The target is a DUF1176 domain-containing protein from Enterobacteriaceae, possibly a single domain of it: MASAETAQSPLGREELNDLMDYGNERMTNSHCSLDPFRREIRVTALTDDKVLLMTSCESGAYNTVWLAWLVSRQRPYVAHQVRLTLPFQPPGEAPREIELINASYDDRRHELVTLDKGRGAGDCGIQTRWRFDGQRFSLSRYAQQPTCDNWQGPDAWPTLWITR

The starting design was a 75-residue minibinder: MARFRLGERYVFRAASGDGRYRYEAFANPSKGGYYLAIYDRERNEYTLWWYPKSDAEEALREAERLLRRLERRRR

The predicted pose of the binder on its target:
Amino acid sequence: MASAETAQSPLGREELNDLMDYGNERMTNSHCSLDPFRREIRVTALTDDKVLLMTSCESGAYNTVWLAWLVSRQRPYVAHQVRLTLPFQPPGEAPREIELINASYDDRRHELVTLDKGRGAGDCGIQTRWRFDGQRFSLSRYAQQPTCDNWQGPDAWPTLWITR
Amino acid sequence: MARFRLGERYVFRAASGDGRYRYEAFANPSKGGYYLAIYDRERNEYTLWWYPKSDAEEALREAERLLRRLERRRR
């Protein structure tokens, strides 16, 4: 029964207006290089109480950097910026602080996903997955493919960290 | 294409042929212009833009261009 009720999470027009206004305000207070006309705001209702609000901030040839906030759905709108920190030191010189590169929300798995592509083909780089538990995001998978000649996507990459 | 009025506001609404996407433009009473919204049913996700001009037909054409871009990225 629960799976059928999570298939649709509609937002009303007034709620969408408020979230768009909030997203534009956050971008005004942030250093982002994207042309305002090219900006995207993505909104996903995570629970009855929380929305994930993401906005594109920088766009490279094959990597787009996003900013994200966890926003309450009831007034007053309370926002917490999403920051992703690995619970371990990854190998090499890879950073523990994960930027929201090519970030997207996988609603079926309740995971925020990042994909730092090493090249445009997307067959190398780092993918992270962060499960939402109703309050915060926690790392569920860290996968890394350091060589760019394997022609396989992130699901086939070596896993360096996984929870259950 | 279905058209709705909500009191004093004007809304365009349409869906993609395969039913995956629903898009609409609706008035922004505080700033003028339209918010453009595309809902992806498979991802349960809204993608939103603000369109600053009051020409509703041009706003709809822009929403259609944005939908095609989203379809190319997601297949």

The site on the target combined a loop (Gln8 to Gly12), a helical face (Arg13 to Asn24) and an exposed strand (Glu40 to Ala45), with Phe37, Tyr105 and Asp107 nearby. The binder's third strand paired with the target strand through backbone hydrogen bonds, while its first and second strands faced the helix. All complexes described here were modeled, and all binding outcomes were predicted from them, not measured. Each variant carried one substitution and was compared with the parent sequence, the best design up to that point.

N44E replaced binder Asn44, a third-strand residue that lay against target Asp107 and hydrogen-bonded to it. Predicted affinity fell sharply, and the variant could not be placed reliably on the target. The position probably needed the neutral amide, which can donate hydrogen bonds as a carboxylate cannot.

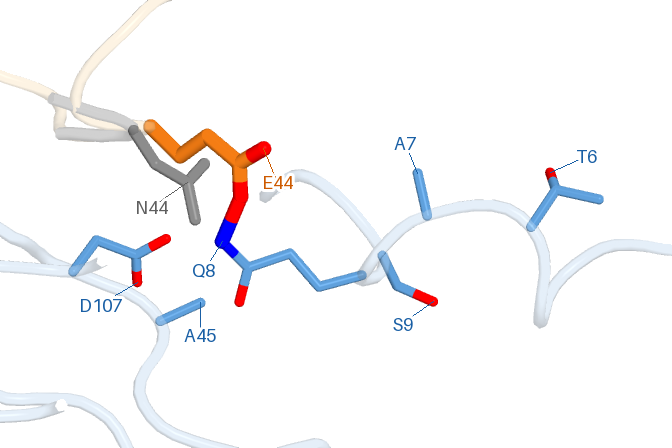
N44E near target Gln8, Ser9, Ala45 and Asp107, with the old side chain gray, the new one orange and target residues blue. The close-ups each come from a single predicted structure, whose polar contacts are dashed; a bond that most other predictions lack is treated as absent in the text.

Farther along that strand, L48Y changed a leucine that nestled among target Leu16, Met20 and Ile41 and paired with the Ile41 backbone. The calculation disfavored it. No dependable binding mode emerged, suggesting that tyrosine was too bulky or too polar for this hydrophobic patch.

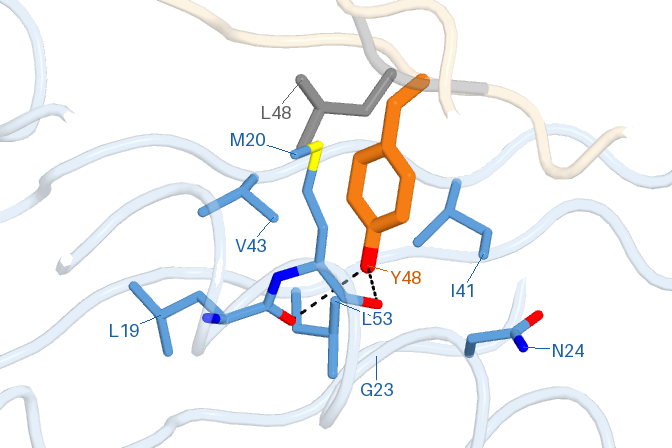
L48Y beside target Met20, Asn24, Ile41 and Val43.

On the binder's first strand, Phe26 rested against target Arg13, Leu16 and Asn17. With F26Q, predicted affinity fell. The binder's placement became uncertain, perhaps because a flexible amide could not supply the ring's flat, nonpolar surface.

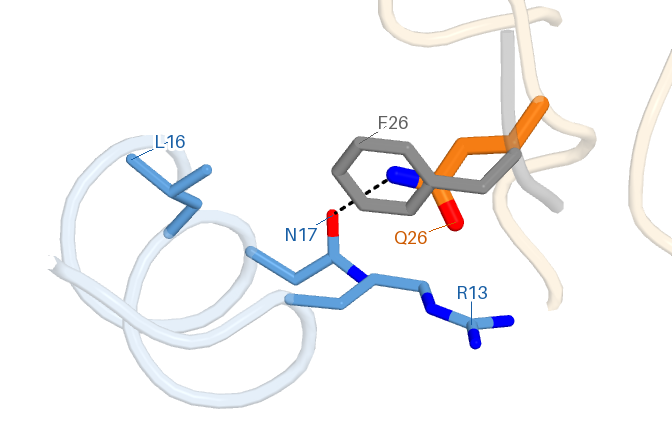
F26Q with target Arg13, Leu16 and Asn17.

N28Y put an aromatic ring on the same strand, where asparagine had only grazed target Asn17 and Asp21. Predicted affinity rose greatly, and this variant became the parent sequence. Tyr28 lay against target Asn17 and hydrogen-bonded to it. The binder also shifted: its Tyr35 lost a hydrogen bond to target Asp21, while its Asn44 gained contacts with target Pro10, Leu11 and Ala45. The benefit may have come from both tyrosine's longer reach and the new seating.

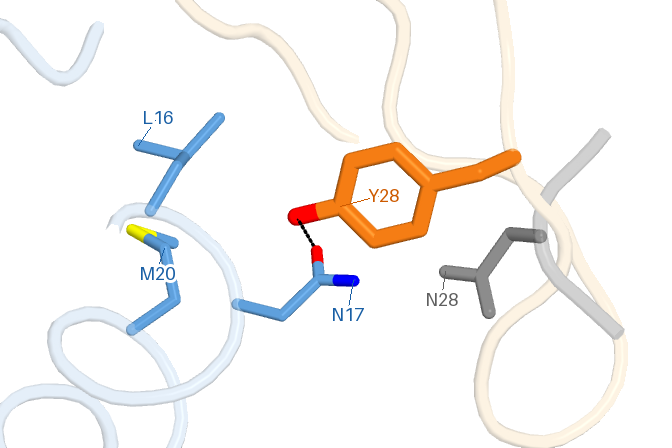
N28Y near target Leu16, Asn17 and Met20, with the old binder overlaid on the new pose.

The adjacent binder residue, Pro29, had no lasting contact with the target. P29K was disfavored. Lysine found no partner either, but binder Asn44 lost hydrogen bonds to target Ser9, Leu11 and Ala45. Proline may have helped indirectly by restraining the binder's backbone.

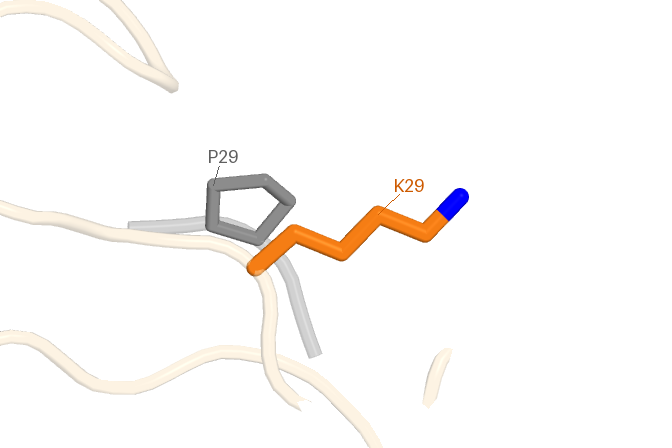
P29K, with no target residue close enough to draw.

N44I returned to binder Asn44, which now hydrogen-bonded to the backbone of target Ser9, Leu11 and Ala45 and touched Pro10. The calculation strongly disfavored it and gave no trustworthy complex. Isoleucine, like glutamate, lacks a side-chain hydrogen-bond donor, so both results pointed to a need for the amide.

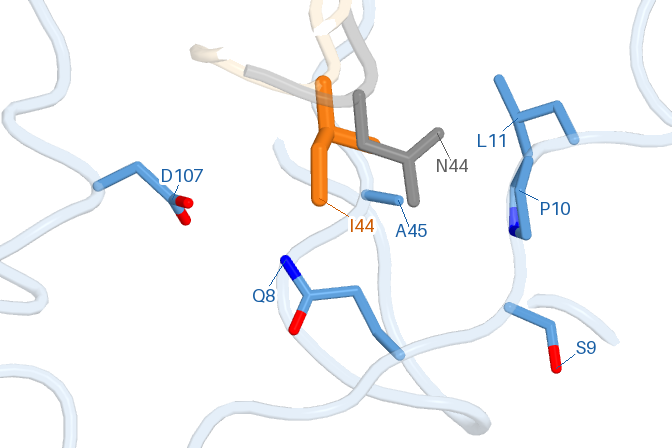
N44I among target Ser9, Pro10, Leu11, Ala45 and Asp107.

Binder Tyr46, on the third strand, contacted target Leu11 and Leu16 and hydrogen-bonded to the backbones of Leu11 and Val43. Y46D brought a large fall in predicted affinity. The model settled on no convincing arrangement, plausibly because a short, charged aspartate could neither cover the leucines nor reach the loop.

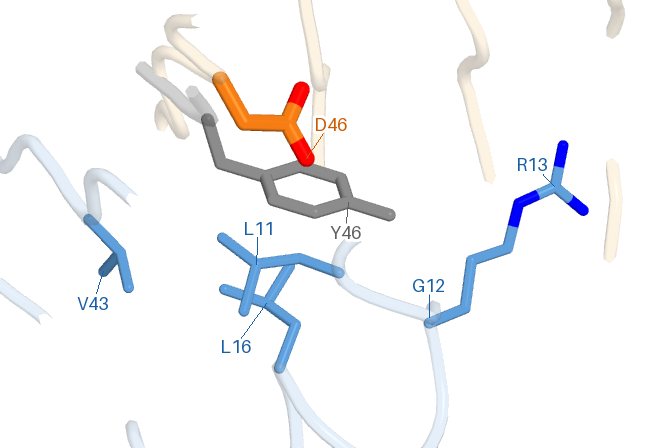
Y46D overlaid on the earlier pose, near target Leu11, Arg13, Leu16 and Val43.

W50Y reduced the size of a third-strand aromatic that leaned on target Phe37. This substitution was strongly disfavored. Tyrosine only brushed target Met20 and Asn24, and the binder moved, parting its Glu24 and Phe26 from target Arg13. The larger indole was probably needed to reach Phe37.

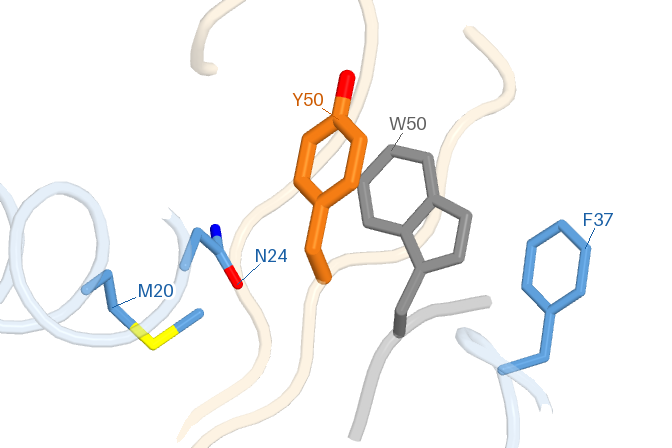
W50Y with target Met20, Asn24 and Phe37.

T47H altered binder Thr47, which sat against target Glu40 across the paired strands. Predicted affinity fell steeply. Histidine hydrogen-bonded to Glu40 and touched target Arg42, but the binder shifted and its Asn44 lost its bonds to the target loop. The local gain apparently did not repay that loss, and threonine's preference for strands may also have mattered.

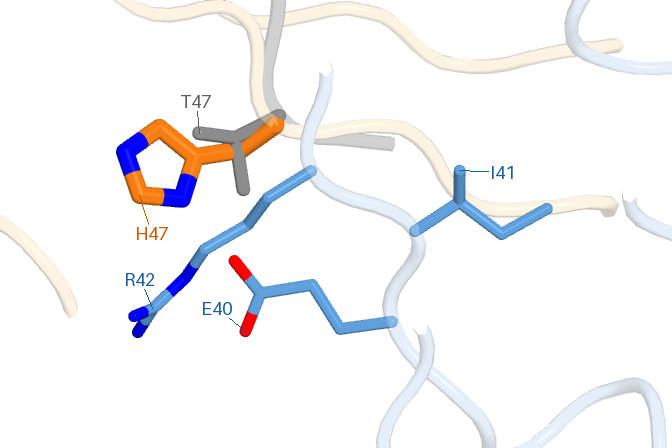
T47H opposite target Glu40, Ile41 and Arg42.

F26W enlarged binder Phe26, whose contact in this parent was target Arg13. The calculation weighed heavily against it. Tryptophan hydrogen-bonded to target Asn17 and met Met20, but in a shifted complex where binder Asn44 lost its bonds to the target backbone. Together with F26Q, this suggested that both size and nonpolar character counted here.

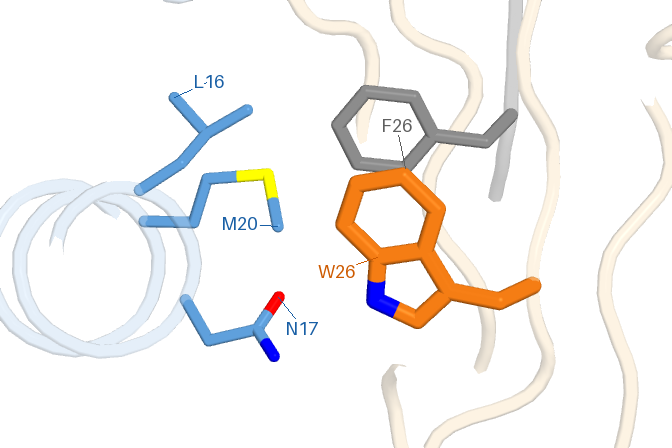
F26W near target Leu16, Asn17 and Met20, with the old binder overlaid on the new pose.

Y28A removed the binder ring that lay against and hydrogen-bonded to target Asn17. A large drop in predicted affinity followed. Alanine made no persistent contact, the binder moved, and its Asn44 lost contacts with target Ser9 and Pro10. This supported the idea that a long aromatic side chain here helped seat the whole binder.

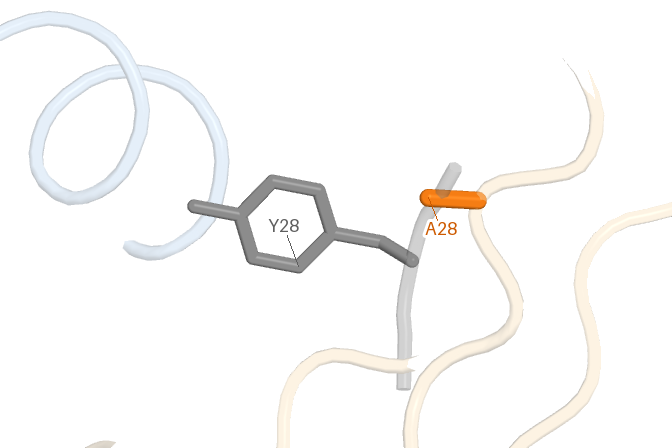
Y28A, with the old binder overlaid on the new pose and no target residue close enough to draw.

On the binder's second strand, Tyr39 made only glancing contact with target Pro10 and Leu11. Y39Q was disfavored, even though glutamine gained a hydrogen bond to target Arg13. The contacts did not explain this result.

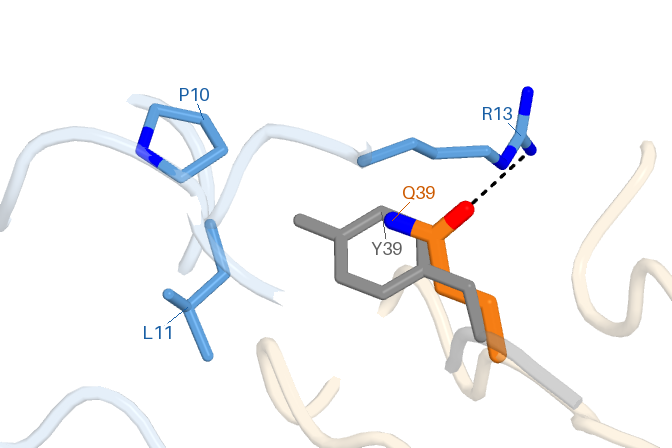
Y39Q beside target Pro10, Leu11 and Arg13.

F26R placed a positive charge where binder Phe26 met target Arg13. Predicted affinity fell markedly, and no reliable complex was found. Repulsion between the arginines may have contributed, but the glutamine, tryptophan and arginine variants together implied a preference for a nonpolar ring of phenylalanine's size.

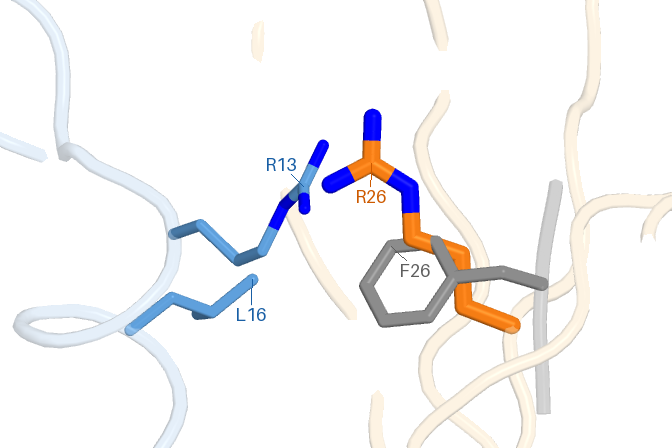
F26R with target Arg13 and Leu16.

E45T shortened and neutralized binder Glu45, a third-strand residue that touched and hydrogen-bonded to target Thr44. The variant was strongly disfavored. Threonine kept both interactions, so the contacts offered no explanation, although glutamate's length or charge may have mattered.

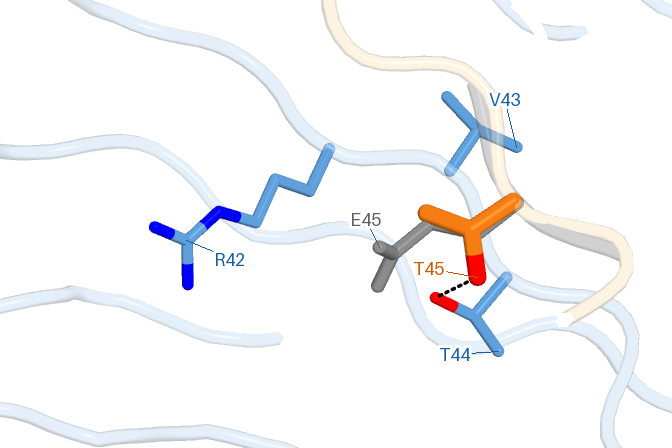
E45T opposite target Arg42, Val43 and Thr44.

S30R lengthened a first-strand binder residue that had no stable contact with the target. Predicted affinity rose, and the substitution joined N28Y in the parent sequence. Arg30 formed a salt bridge with target Asp21 and a hydrogen bond with Asn17. Binder Tyr28 also engaged target Arg13, which lost its salt bridge to binder Glu24. Arginine's reach and charge likely suited this polar, acidic part of the helix.

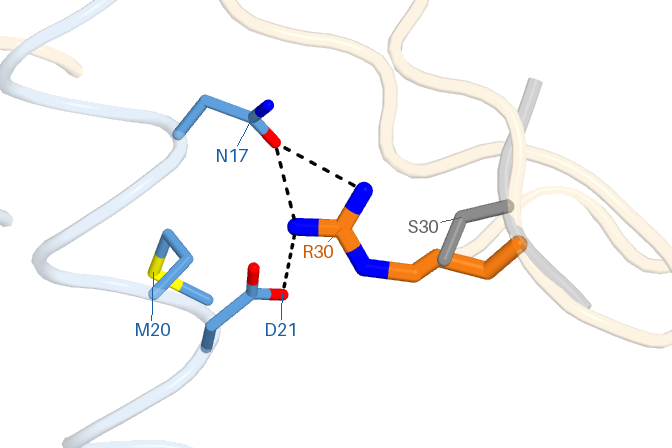
S30R near target Asn17, Met20 and Asp21.

P29K was tried again in the new parent, where the proline still had no regular target partner. Once more predicted affinity fell. Lysine made no lasting contact, and the interface changed too little to explain the result, which fitted a structural role for proline.

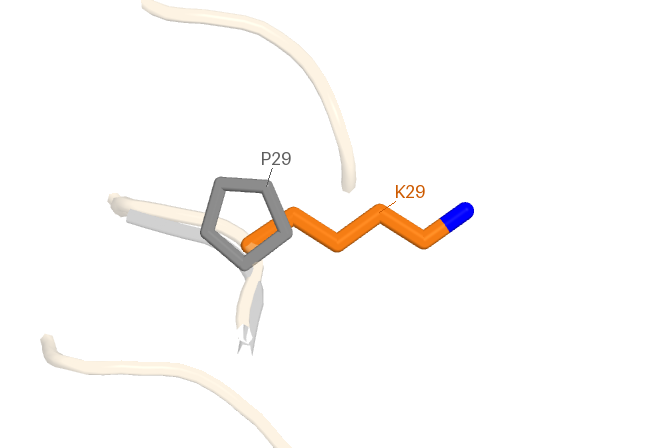
P29K in the Arg30 background, with no target residue close enough to draw.

R13E reversed the charge of the binder's own Arg13, a loop residue that had been near target Arg13 in the starting design but now had no consistent contact. The calculation strongly disfavored it. Glutamate found no partner; binder Glu24 regained its salt bridge to target Arg13, while binder Tyr28 lost its hold on target Arg13 and Leu16. The cost was probably indirect.

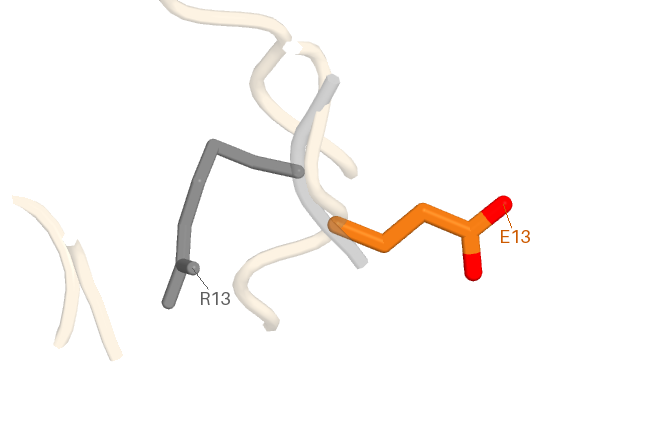
Binder substitution R13E, with no target residue close enough to draw.

W49K exchanged the third-strand tryptophan lying against target Glu40 for a lysine. Predicted affinity fell. Lysine still touched Glu40 but formed no salt bridge, so the opposite charge seemingly did not make up for the broad surface of the indole.

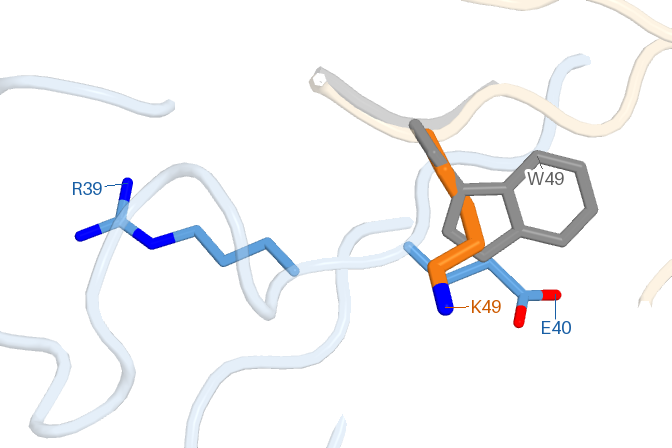
W49K beside target Arg39 and Glu40.

E45R reversed the charge of binder Glu45, still hydrogen-bonded to target Thr44. It was disfavored by the calculation. Arginine touched target Thr44 and Arg42, but lost the hydrogen bond and brought like charges together. Since threonine also fared poorly, a negative charge near target Arg42 may have been useful even without a salt bridge.

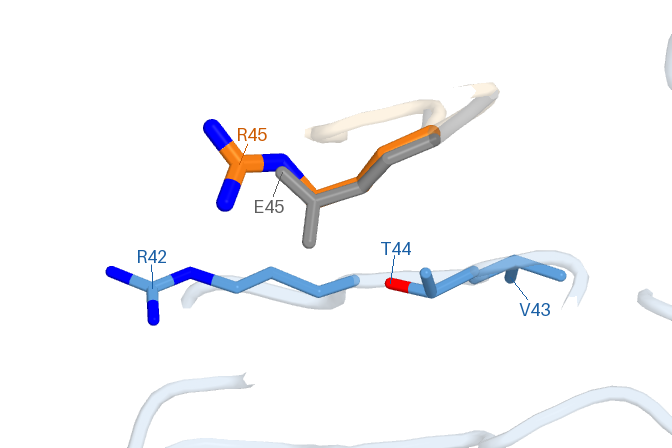
E45R with target Arg42, Val43 and Thr44.

The best design overall carried N28Y and S30R, and its predicted affinity was far above that of the start, with a confidently modeled interface: MARFRLGERYVFRAASGDGRYRYEAFAYPRKGGYYLAIYDRERNEYTLWWYPKSDAEEALREAERLLRRLERRRR

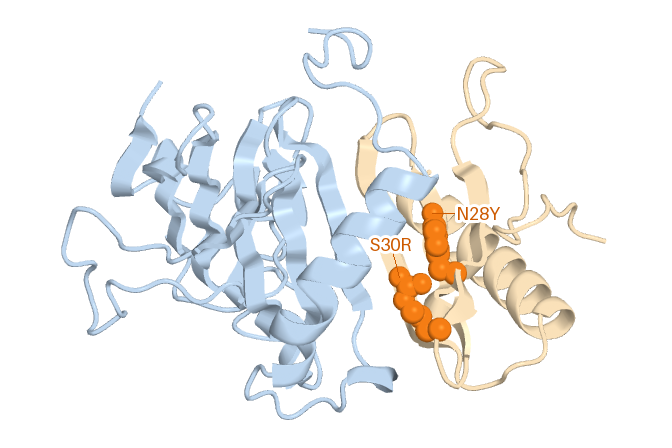
The final complex, with the target pale blue, the binder pale orange and the side chains that differ from the start as orange spheres.

The predictions favored a binder whose third strand paired with target Ile41, Val43 and Ala45 and matched each neighboring surface. That meant an amide at binder position 44 for the target's loop backbone, tyrosine at 46 for target Leu11 and Leu16, leucine at 48 for the patch around target Met20, and tryptophan at 50 for target Phe37. Between these, binder Glu45, Thr47 and Trp49 were each preferred to the alternatives tried. Against the target helix, the calculation favored phenylalanine at binder position 26, tyrosine at 28 to reach target Arg13 and Asn17, and arginine at 30 to pair with target Asp21.

The predictions argued against adding bulk at binder positions 26, 47 and 48, replacing interface aromatics with charged or amide side chains, and assuming that binder Pro29 and Arg13 were free to change because they lacked contacts. A new hydrogen bond was not enough on its own, and variants that loosened binder Asn44 from the target loop were consistently disfavored.